# A nanobody against the tRNA-binding protein YgjH

The starting design was a nanobody modelled with its CDR2 and CDR3 loops against the tRNA-binding protein YgjH. Every structure and binding effect described here was predicted by computation, and none was measured.

Target: METVAYADFARLEMRVGKIVEVKRHENADKLYIVQVDVGQKTLQTVTSLVPYYSEEELMGKTVVVLCNLQKAKMRGETSECMLLCAETDDGSESVLLTPERMMPAGVRVV

Starting nanobody: DVQLQESGGGLVQAGGSLRLSCAASGSVSDLLSMGWWRQAPGKEREFVARIFGTGSIYLADSVKGRFTISIDSAENTLALQMNRLKPEDTAVYYCFAKNIIYYWGQGTQVTVSS

Predicted complex (target, then binder):
Amino acid sequence: METVAYADFARLEMRVGKIVEVKRHENADKLYIVQVDVGQKTLQTVTSLVPYYSEEELMGKTVVVLCNLQKAKMRGETSECMLLCAETDDGSESVLLTPERMMPAGVRVV
Amino acid sequence: DVQLQESGGGLVQAGGSLRLSCAASGSVSDLLSMGWWRQAPGKEREFVARIFGTGSIYLADSVKGRFTISIDSAENTLALQMNRLKPEDTAVYYCFAKNIIYYWGQGTQVTVSS
């Protein structure tokens, strides 16, 4: 198993987030465009969750967010962050990570 | 973004072999995995095989022992060697690549006649 230094982990800014808006991507049928409140600001992400979650299930959901990803365009839409999921090796299930107990948006994940 | 182009599909008799290829271009340096799914008419998409950047390989139970997945990192080309083909393997085969999101190719038809 390849190891990483703690300093590499420490560079990641992960926070608890709350999904505040969900839209289908007009040009990609398996993508959502999601707005996530991470405390002091709201970040946009493009994510492959259409096969796994409805918009209703996603709205208001508490999630774990990697906030400091370099921005990227994904099928023409800007993605600024990533929602963390546990996913089976065959991709048949992908499940959002959330704190086991209620935590407010913006709390740092350590 | 990643662009994927499949090739190698066709018509083959049961018991025969085909080799599918998938050429990847664009933002390919940070891919987590590449693989194949298939979809037969009127059915949901079915996982076939996946290879991770670490070299780990996963195959669906229905193809274990018959299919082999590999990657040519110099050409960013994924291959699926399909042996002892059965009529049940008839489907459109889609290459996929994953980084933050999934990317899909257009598909290549594989038809296995009895």
């Amino acid at each position: 198993m390849e190891t990483v230094a703690y300093a590499d982990f420490a560079r990641l800014e992960m926070r608890v987030g709350k999904i505040v808006e969900v839209k289908r991507h007009e040009n990609a049928d398996k993508l959502y465009i999601v707005q996530v409140d991470v405390g002091q600001k709201t970040l946009q992400t493009v994510t492959s969750l259409v096969p796994y979650y409805s918009e209703e299930e996603l709205m208001g959901k508490t999630v774990v967010v990697l906030c400091n990803l370099q921005k990227a365009k994904m099928r023409g839409e800007t993605s600024e962050c990533m929602l963390l999921c546990a996913e089976t090796d065959d991709g048949s299930e992908s499940v959002l990570l959330t704190p086991e107990r209620m935590m407010p948006a913006g709390v740092r994940v350590v | 973004d990643v662009q994927l182009q499949e090739s190698g599909g066709g018509l083959v008799q049961a018991g025969g072999s085909l080799r599918l290829s998938c050429a990847a271009s664009g933002s390919v340096s940070d891919l987590l995995s590449m693989g194949w799914w298939r979809q037969a008419p009127g059915k949901e998409r079915e996982f076939v095989a996946r290879i991770f950047g670490t070299g780990s390989i996963y195959l669906a139970d229905s193809v274990k022992g018959r299919f082999t997945i590999s990657i040519d990192s110099a050409e960013n080309t994924l291959a699926l060697q399909m042996n002892r083909l059965k009529p049940e393997d008839t489907a459109v085969y889609y290459c996929f690549a994953k980084n933050i999101i999934y990317y899909w190719g257009q598909g290549t038809q594989v038809t296995v006649s009895s």

Residues are numbered sequentially along each chain, without an antibody scheme. In CDR3, the binder's I101 lay against target L31, V46, T47 and M74, and its I100 against M74. Binder Y102 hydrogen-bonded through its backbone to target S48, and both bonded to and rested on E87. In CDR2, R50 formed a salt bridge with target E87 and a hydrogen bond to the D89 backbone, while Y58 leaned on D89. In the framework, F47 met target D90, D1 bonded to the backbone of target R75, and R45 lay near the like-charged target K30. This design was the first baseline, the best design so far, from which variants were made.

1. S to D at position 29 in CDR1, with I to L at position 100 in CDR3, left predicted binding about the same. Neither residue at 29 held a steady contact. The leucine reached target L69 and M82 as well as M74, but the wider hydrophobic contact brought no evident gain, and the baseline stood.

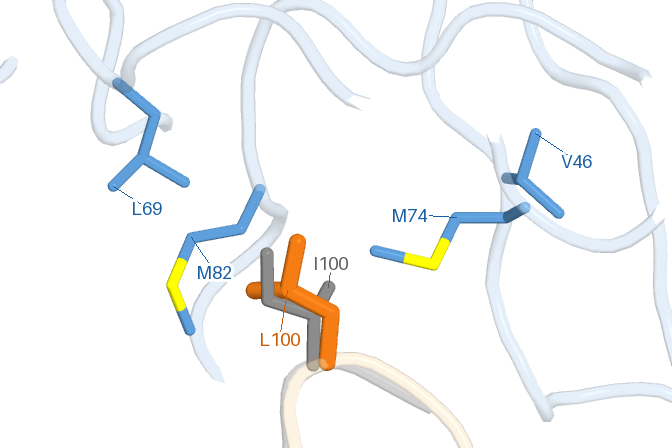
I to L at position 100 near target L69, M74 and M82, with the old side chain gray, the new one orange and target residues blue. Only one of the repeated predictions is pictured each time, with dashes for its possible hydrogen bonds; the discussion ignores those that don't recur across predictions.

2. Y to H at position 58 in CDR2 and I to M at position 101 in CDR3 gave a poorer predicted binder. It had no reliable pose, so its contacts were unknown. A flexible methionine may have suited the hydrophobic patch around target L31 and V46 less well than branched isoleucine, though the histidine could also have been responsible.

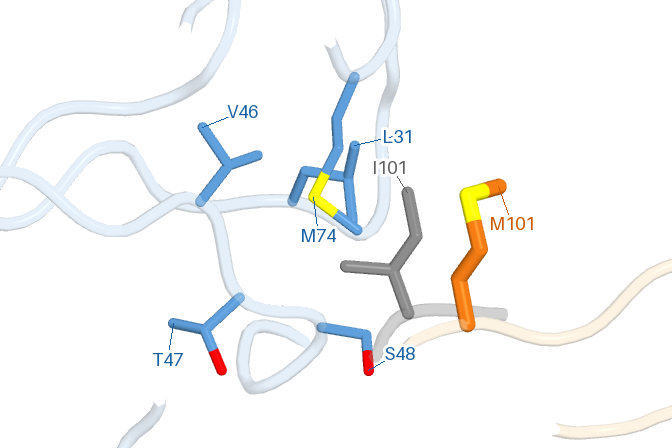
I to M at position 101, with target L31, V46, T47 and M74.

3. With R to T at position 50 and Y to R at position 58, both in CDR2, the variant was a poorer predicted binder. The model could not place it with confidence. Threonine is short and neutral and cannot reproduce the salt bridge to target E87, and an arginine at 58 apparently did not compensate.

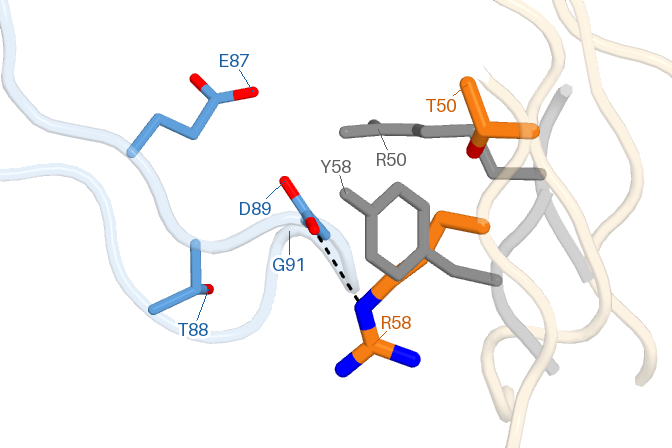
R to T at position 50 and Y to R at position 58, with target E87 and D89.

4. F to L at position 52 in CDR2, together with Y to F at position 58, produced a poorer predicted binder, without a settled pose. Binder F52 had only grazed target D89, while Y58 had rested on it. Removing a ring and a hydroxyl may have left a less suitable surface for this acidic loop.

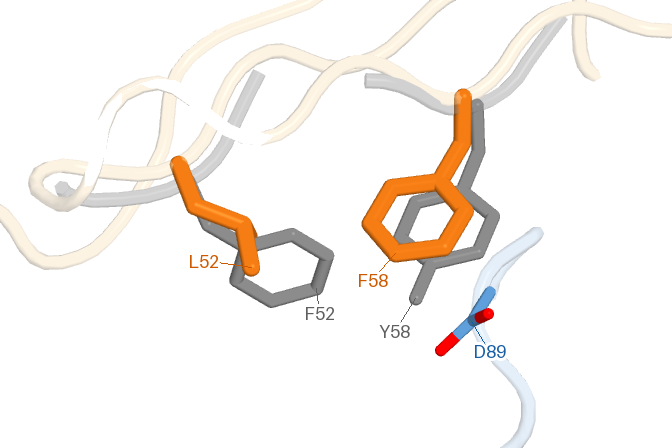
F to L at position 52 and Y to F at position 58, with target D89.

5. Y to K at position 58 and Y to E at position 102 in CDR3 made a comparable predicted binder, and the baseline was retained. The lysine still lay on target D89. The glutamate kept the backbone bond to S48, which needs no particular side chain, but replaced the hydrogen bond to E87 with a nearby like charge. Meanwhile binder K98 gained a salt bridge to E87 and F52 settled onto D89, perhaps offsetting the repulsion.

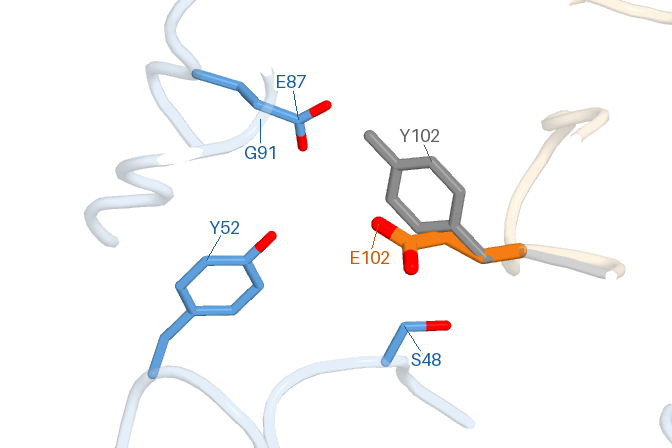
Y to E at position 102, with target S48 and E87.

6. R to K at position 50, paired with Y to D at position 103 in CDR3, yielded a poorer predicted binder whose placement was uncertain. Lysine keeps the charge but lacks arginine's broad guanidinium group, which may be needed to engage target E87 and D89 together. The loss of the binder's Y103 ring, which had brushed target M74 and R75, may also have mattered.

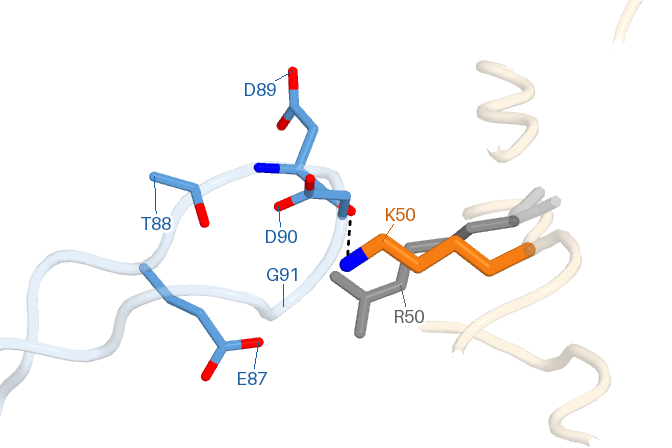
R to K at position 50, with target E87, D89 and D90.

7. R to L at position 50 and Y to K at position 58 made a poorer predicted binder. No dependable pose emerged. Since lysine at 58 had been tolerated in variant 5, the likelier cause was leucine, which offers target E87 neither a charge nor a hydrogen bond.

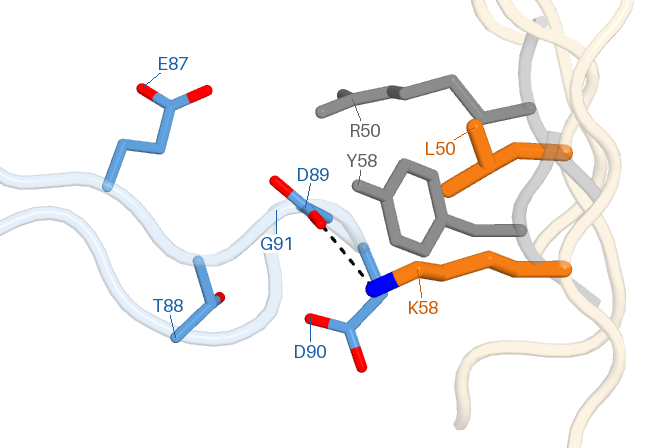
R to L at position 50 and Y to K at position 58, with target E87, D89 and D90.

8. The variant with R to Y at position 50 and Y to K at position 58 was a poorer predicted binder, again with no trustworthy pose. Tyrosine can donate a hydrogen bond, but a neutral ring was probably no substitute for the salt bridge to target E87.

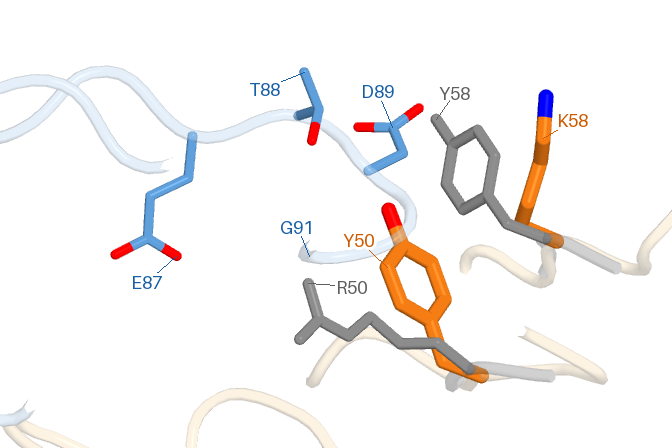
R to Y at position 50 and Y to K at position 58, with target E87 and D89.

9. Combining R to Y at position 50 with Y to L at position 58 gave a poorer predicted binder that could not be placed reliably. Neither lysine nor leucine at 58 had rescued the tyrosine, which pointed to the missing arginine as the shared problem.

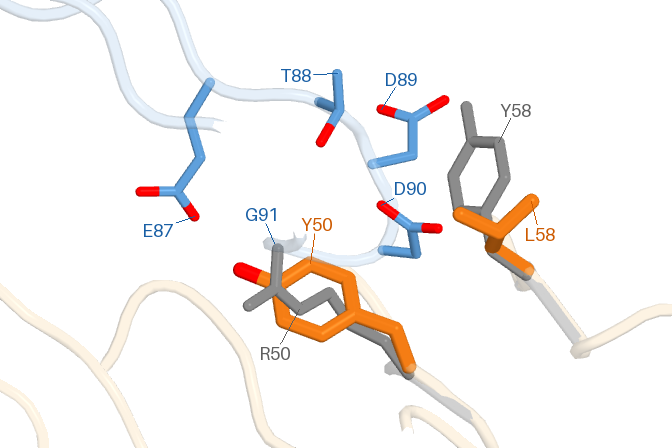
R to Y at position 50 and Y to L at position 58, laid onto the earlier design's pose, with target E87, D89 and D90.

10. Y to F at position 58 and Y to K at position 103 resulted in a poorer predicted binder, its pose unresolved. Phenylalanine preserved the ring that had met target D89. The lysine removed a ring beside target M74 and could have brought a positive charge near R75, a plausible but unproven cause.

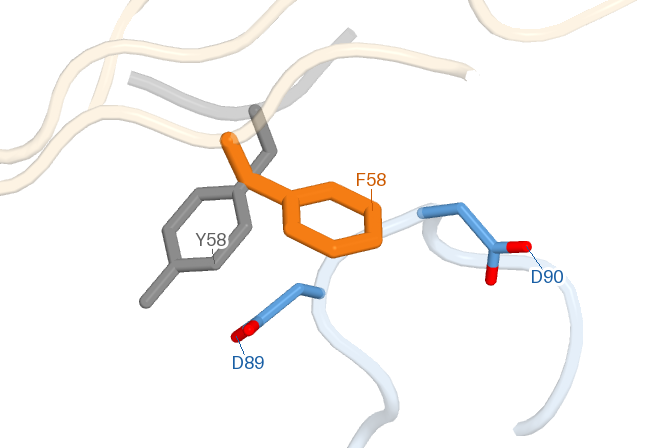
Y to F at position 58, with target D89 and D90.

11. F to Y at position 52 and I to V at position 100 made a far better predicted binder, which became the baseline. Where phenylalanine had hardly reached target D89, tyrosine lay against it and formed a hydrogen bond. The smaller valine kept the contact with M74. A hydroxyl suits an acidic partner and was the more obvious explanation, although the two mutations were not tested separately.

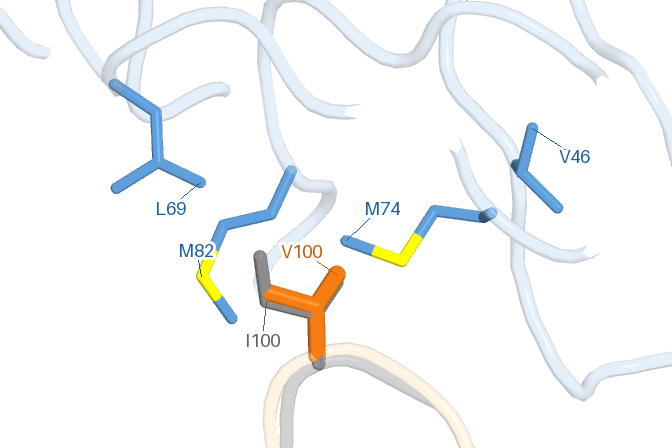
I to V at position 100, with target V46, L69, M74 and M82.

12. I to T at position 57 in CDR2 and Y to F at position 58 left predicted binding essentially level, and neither was kept. Position 57 had no lasting contact before or after. Phenylalanine covered target D89 and D90 as tyrosine had, suggesting that the hydroxyl at 58 was dispensable in this baseline.

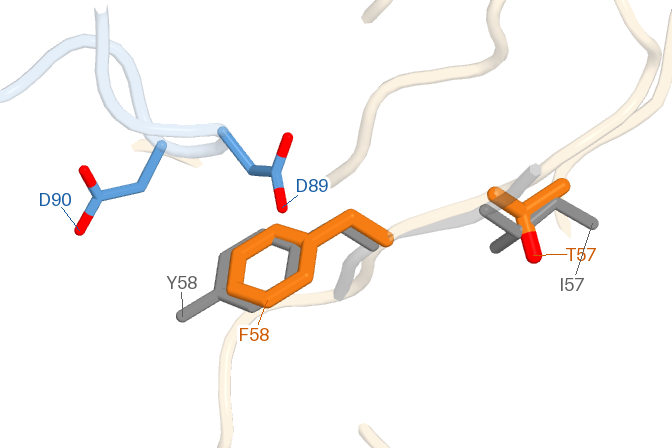
I to T at position 57 and Y to F at position 58, with target D89 and D90.

13. Y to W at position 52 and I to V at position 101 gave a far poorer predicted binder. Tryptophan still hydrogen-bonded to target D89 but no longer rested on it. Valine, one carbon shorter than isoleucine, kept target L31 and lost V46, T47 and M74. Either loss of close fit could have contributed.

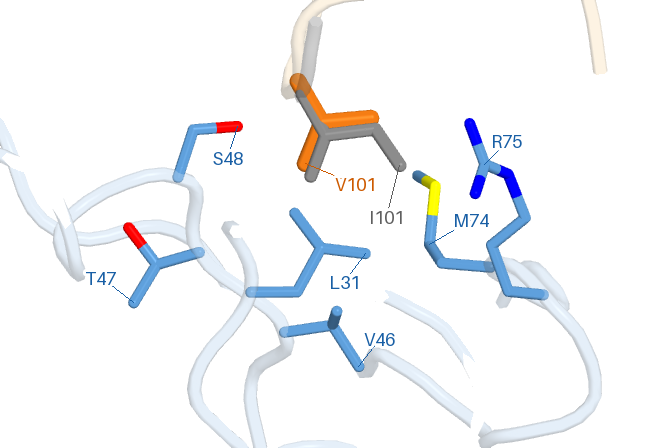
I to V at position 101, with target L31, V46, T47 and M74.

14. Reverting Y to F at position 52, alongside Y to R at position 102, produced a far poorer predicted binder. The arginine formed a salt bridge with target E87, added a bond to the S48 backbone and touched the target's own Y52. The phenylalanine, however, lost the hydrogen bond and most of the contact with D89. The result was consistent with an important hydroxyl at binder position 52, though arginine may have carried its own cost.

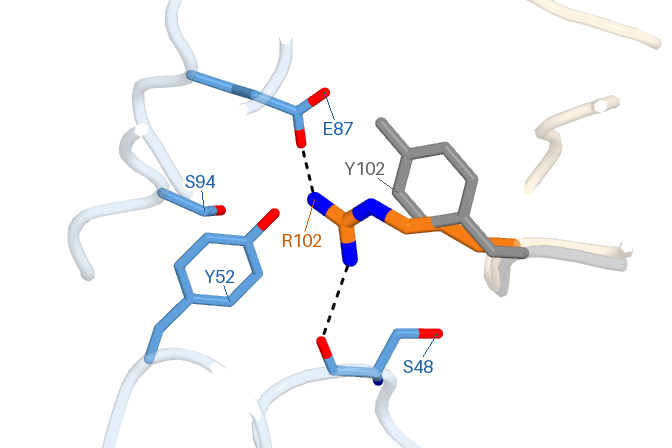
Y to R at position 102, with target S48, Y52 and E87.

15. R to G at position 50 and V to I at position 100 made a far poorer predicted binder, for which no convincing pose was found. Isoleucine had sat against target M74 in the starting design, so suspicion fell mainly on glycine, which has no side chain to offer E87 or D89.

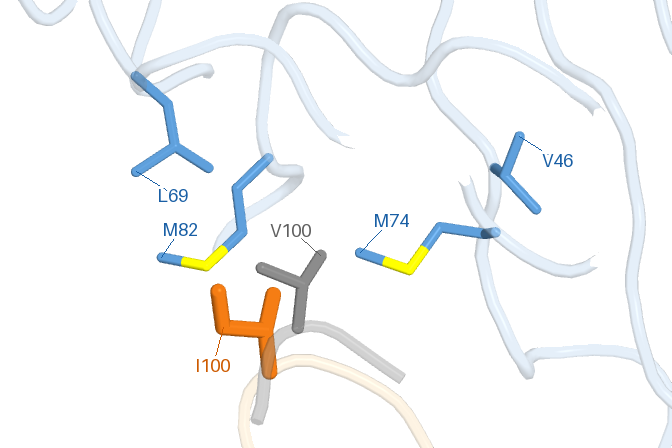
V to I at position 100, with target V46, L69, M74 and M82.

16. With Y to L at position 58 and Y to Q at position 103, the variant was a far poorer predicted binder. Leucine still met target D89 and D90, and glutamine skimmed R75 but lost the faint contact with M74. These small changes did not explain so large a drop, although both positions had lost an aromatic ring.

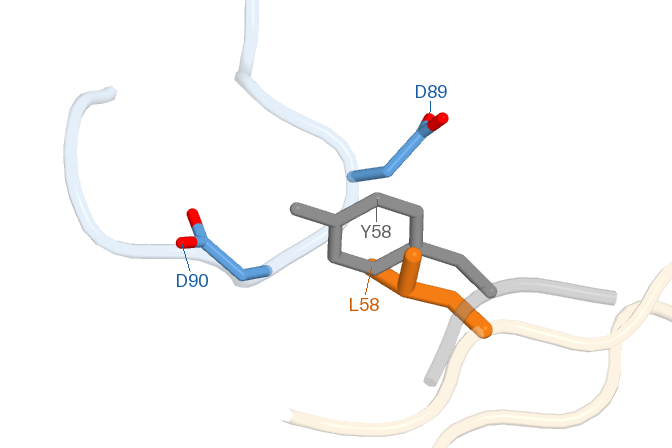
Y to L at position 58, with target D89 and D90.

17. L to K at position 31 in CDR1 and Y to W at position 103 yielded a better predicted binder, and both were carried forward. Binder position 31 made no steady contact with either side chain. Tryptophan lay firmly against target M74 and R75, which tyrosine had only brushed. A broad ring suits both methionine and arginine, making it the likelier source of the gain.

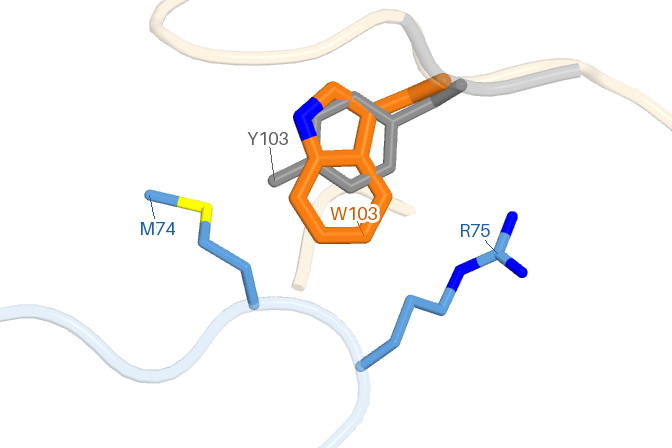
Y to W at position 103, with target M74 and R75.

18. V to F at position 28 in CDR1 and N to T at position 99 in CDR3 gave a better predicted binder, which became the baseline. Neither new residue touched the target consistently, and the asparagine's slight contact with target M74 disappeared. The contacts did not account for the improvement.

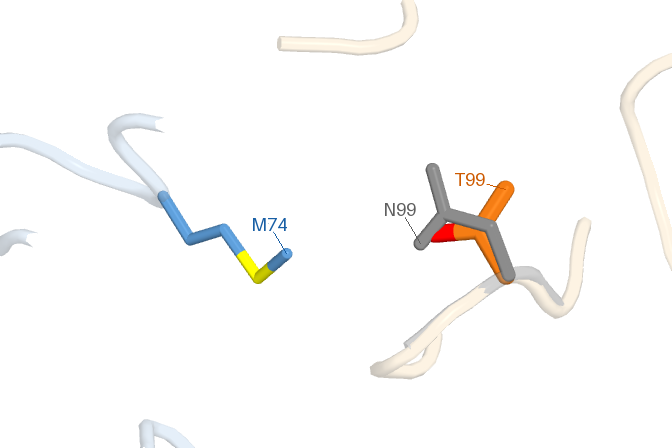
N to T at position 99, with target M74.

Variant 18 was the best design overall, a far better predicted binder than the start, with a confidently modelled interface. It carried the mutations of variants 11, 17 and 18.

Final nanobody: DVQLQESGGGLVQAGGSLRLSCAASGSFSDKLSMGWWRQAPGKEREFVARIYGTGSIYLADSVKGRFTISIDSAENTLALQMNRLKPEDTAVYYCFAKTVIYWWGQGTQVTVSS

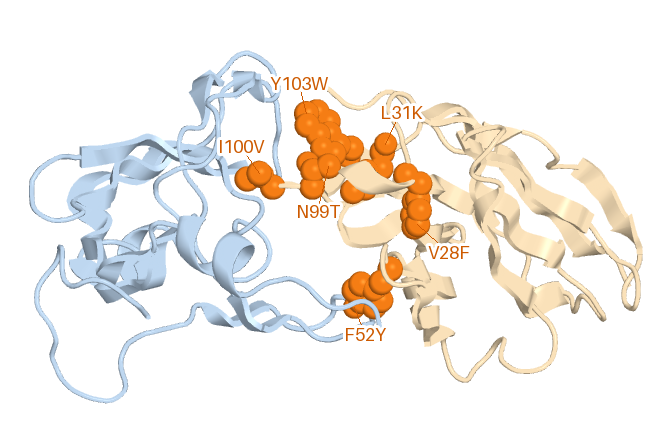
The final complex, with the target pale blue, the binder pale orange and the side chains that differ from the start as orange spheres.

The predictions favored a binder that served two regions of YgjH. At the acidic stretch of target E87, D89 and D90, they favored arginine at binder position 50 and a tyrosine at 52 that both covered and hydrogen-bonded to D89. Tyrosine or phenylalanine served at 58, and tyrosine at 102 linked target S48 and E87. On the largely hydrophobic surface around target L31, V46 and M74, they favored isoleucine at 101, a modest aliphatic residue such as valine at 100, and tryptophan at 103 against M74 and R75.

The predictions argued most consistently against replacing binder R50, since every such variant lost its reliable pose, even with lysine. Variants that changed I101, replaced Y52 or put a non-aromatic polar residue at 103 also fared worse. Because all mutations came in pairs, these preferences for individual positions remained inferences.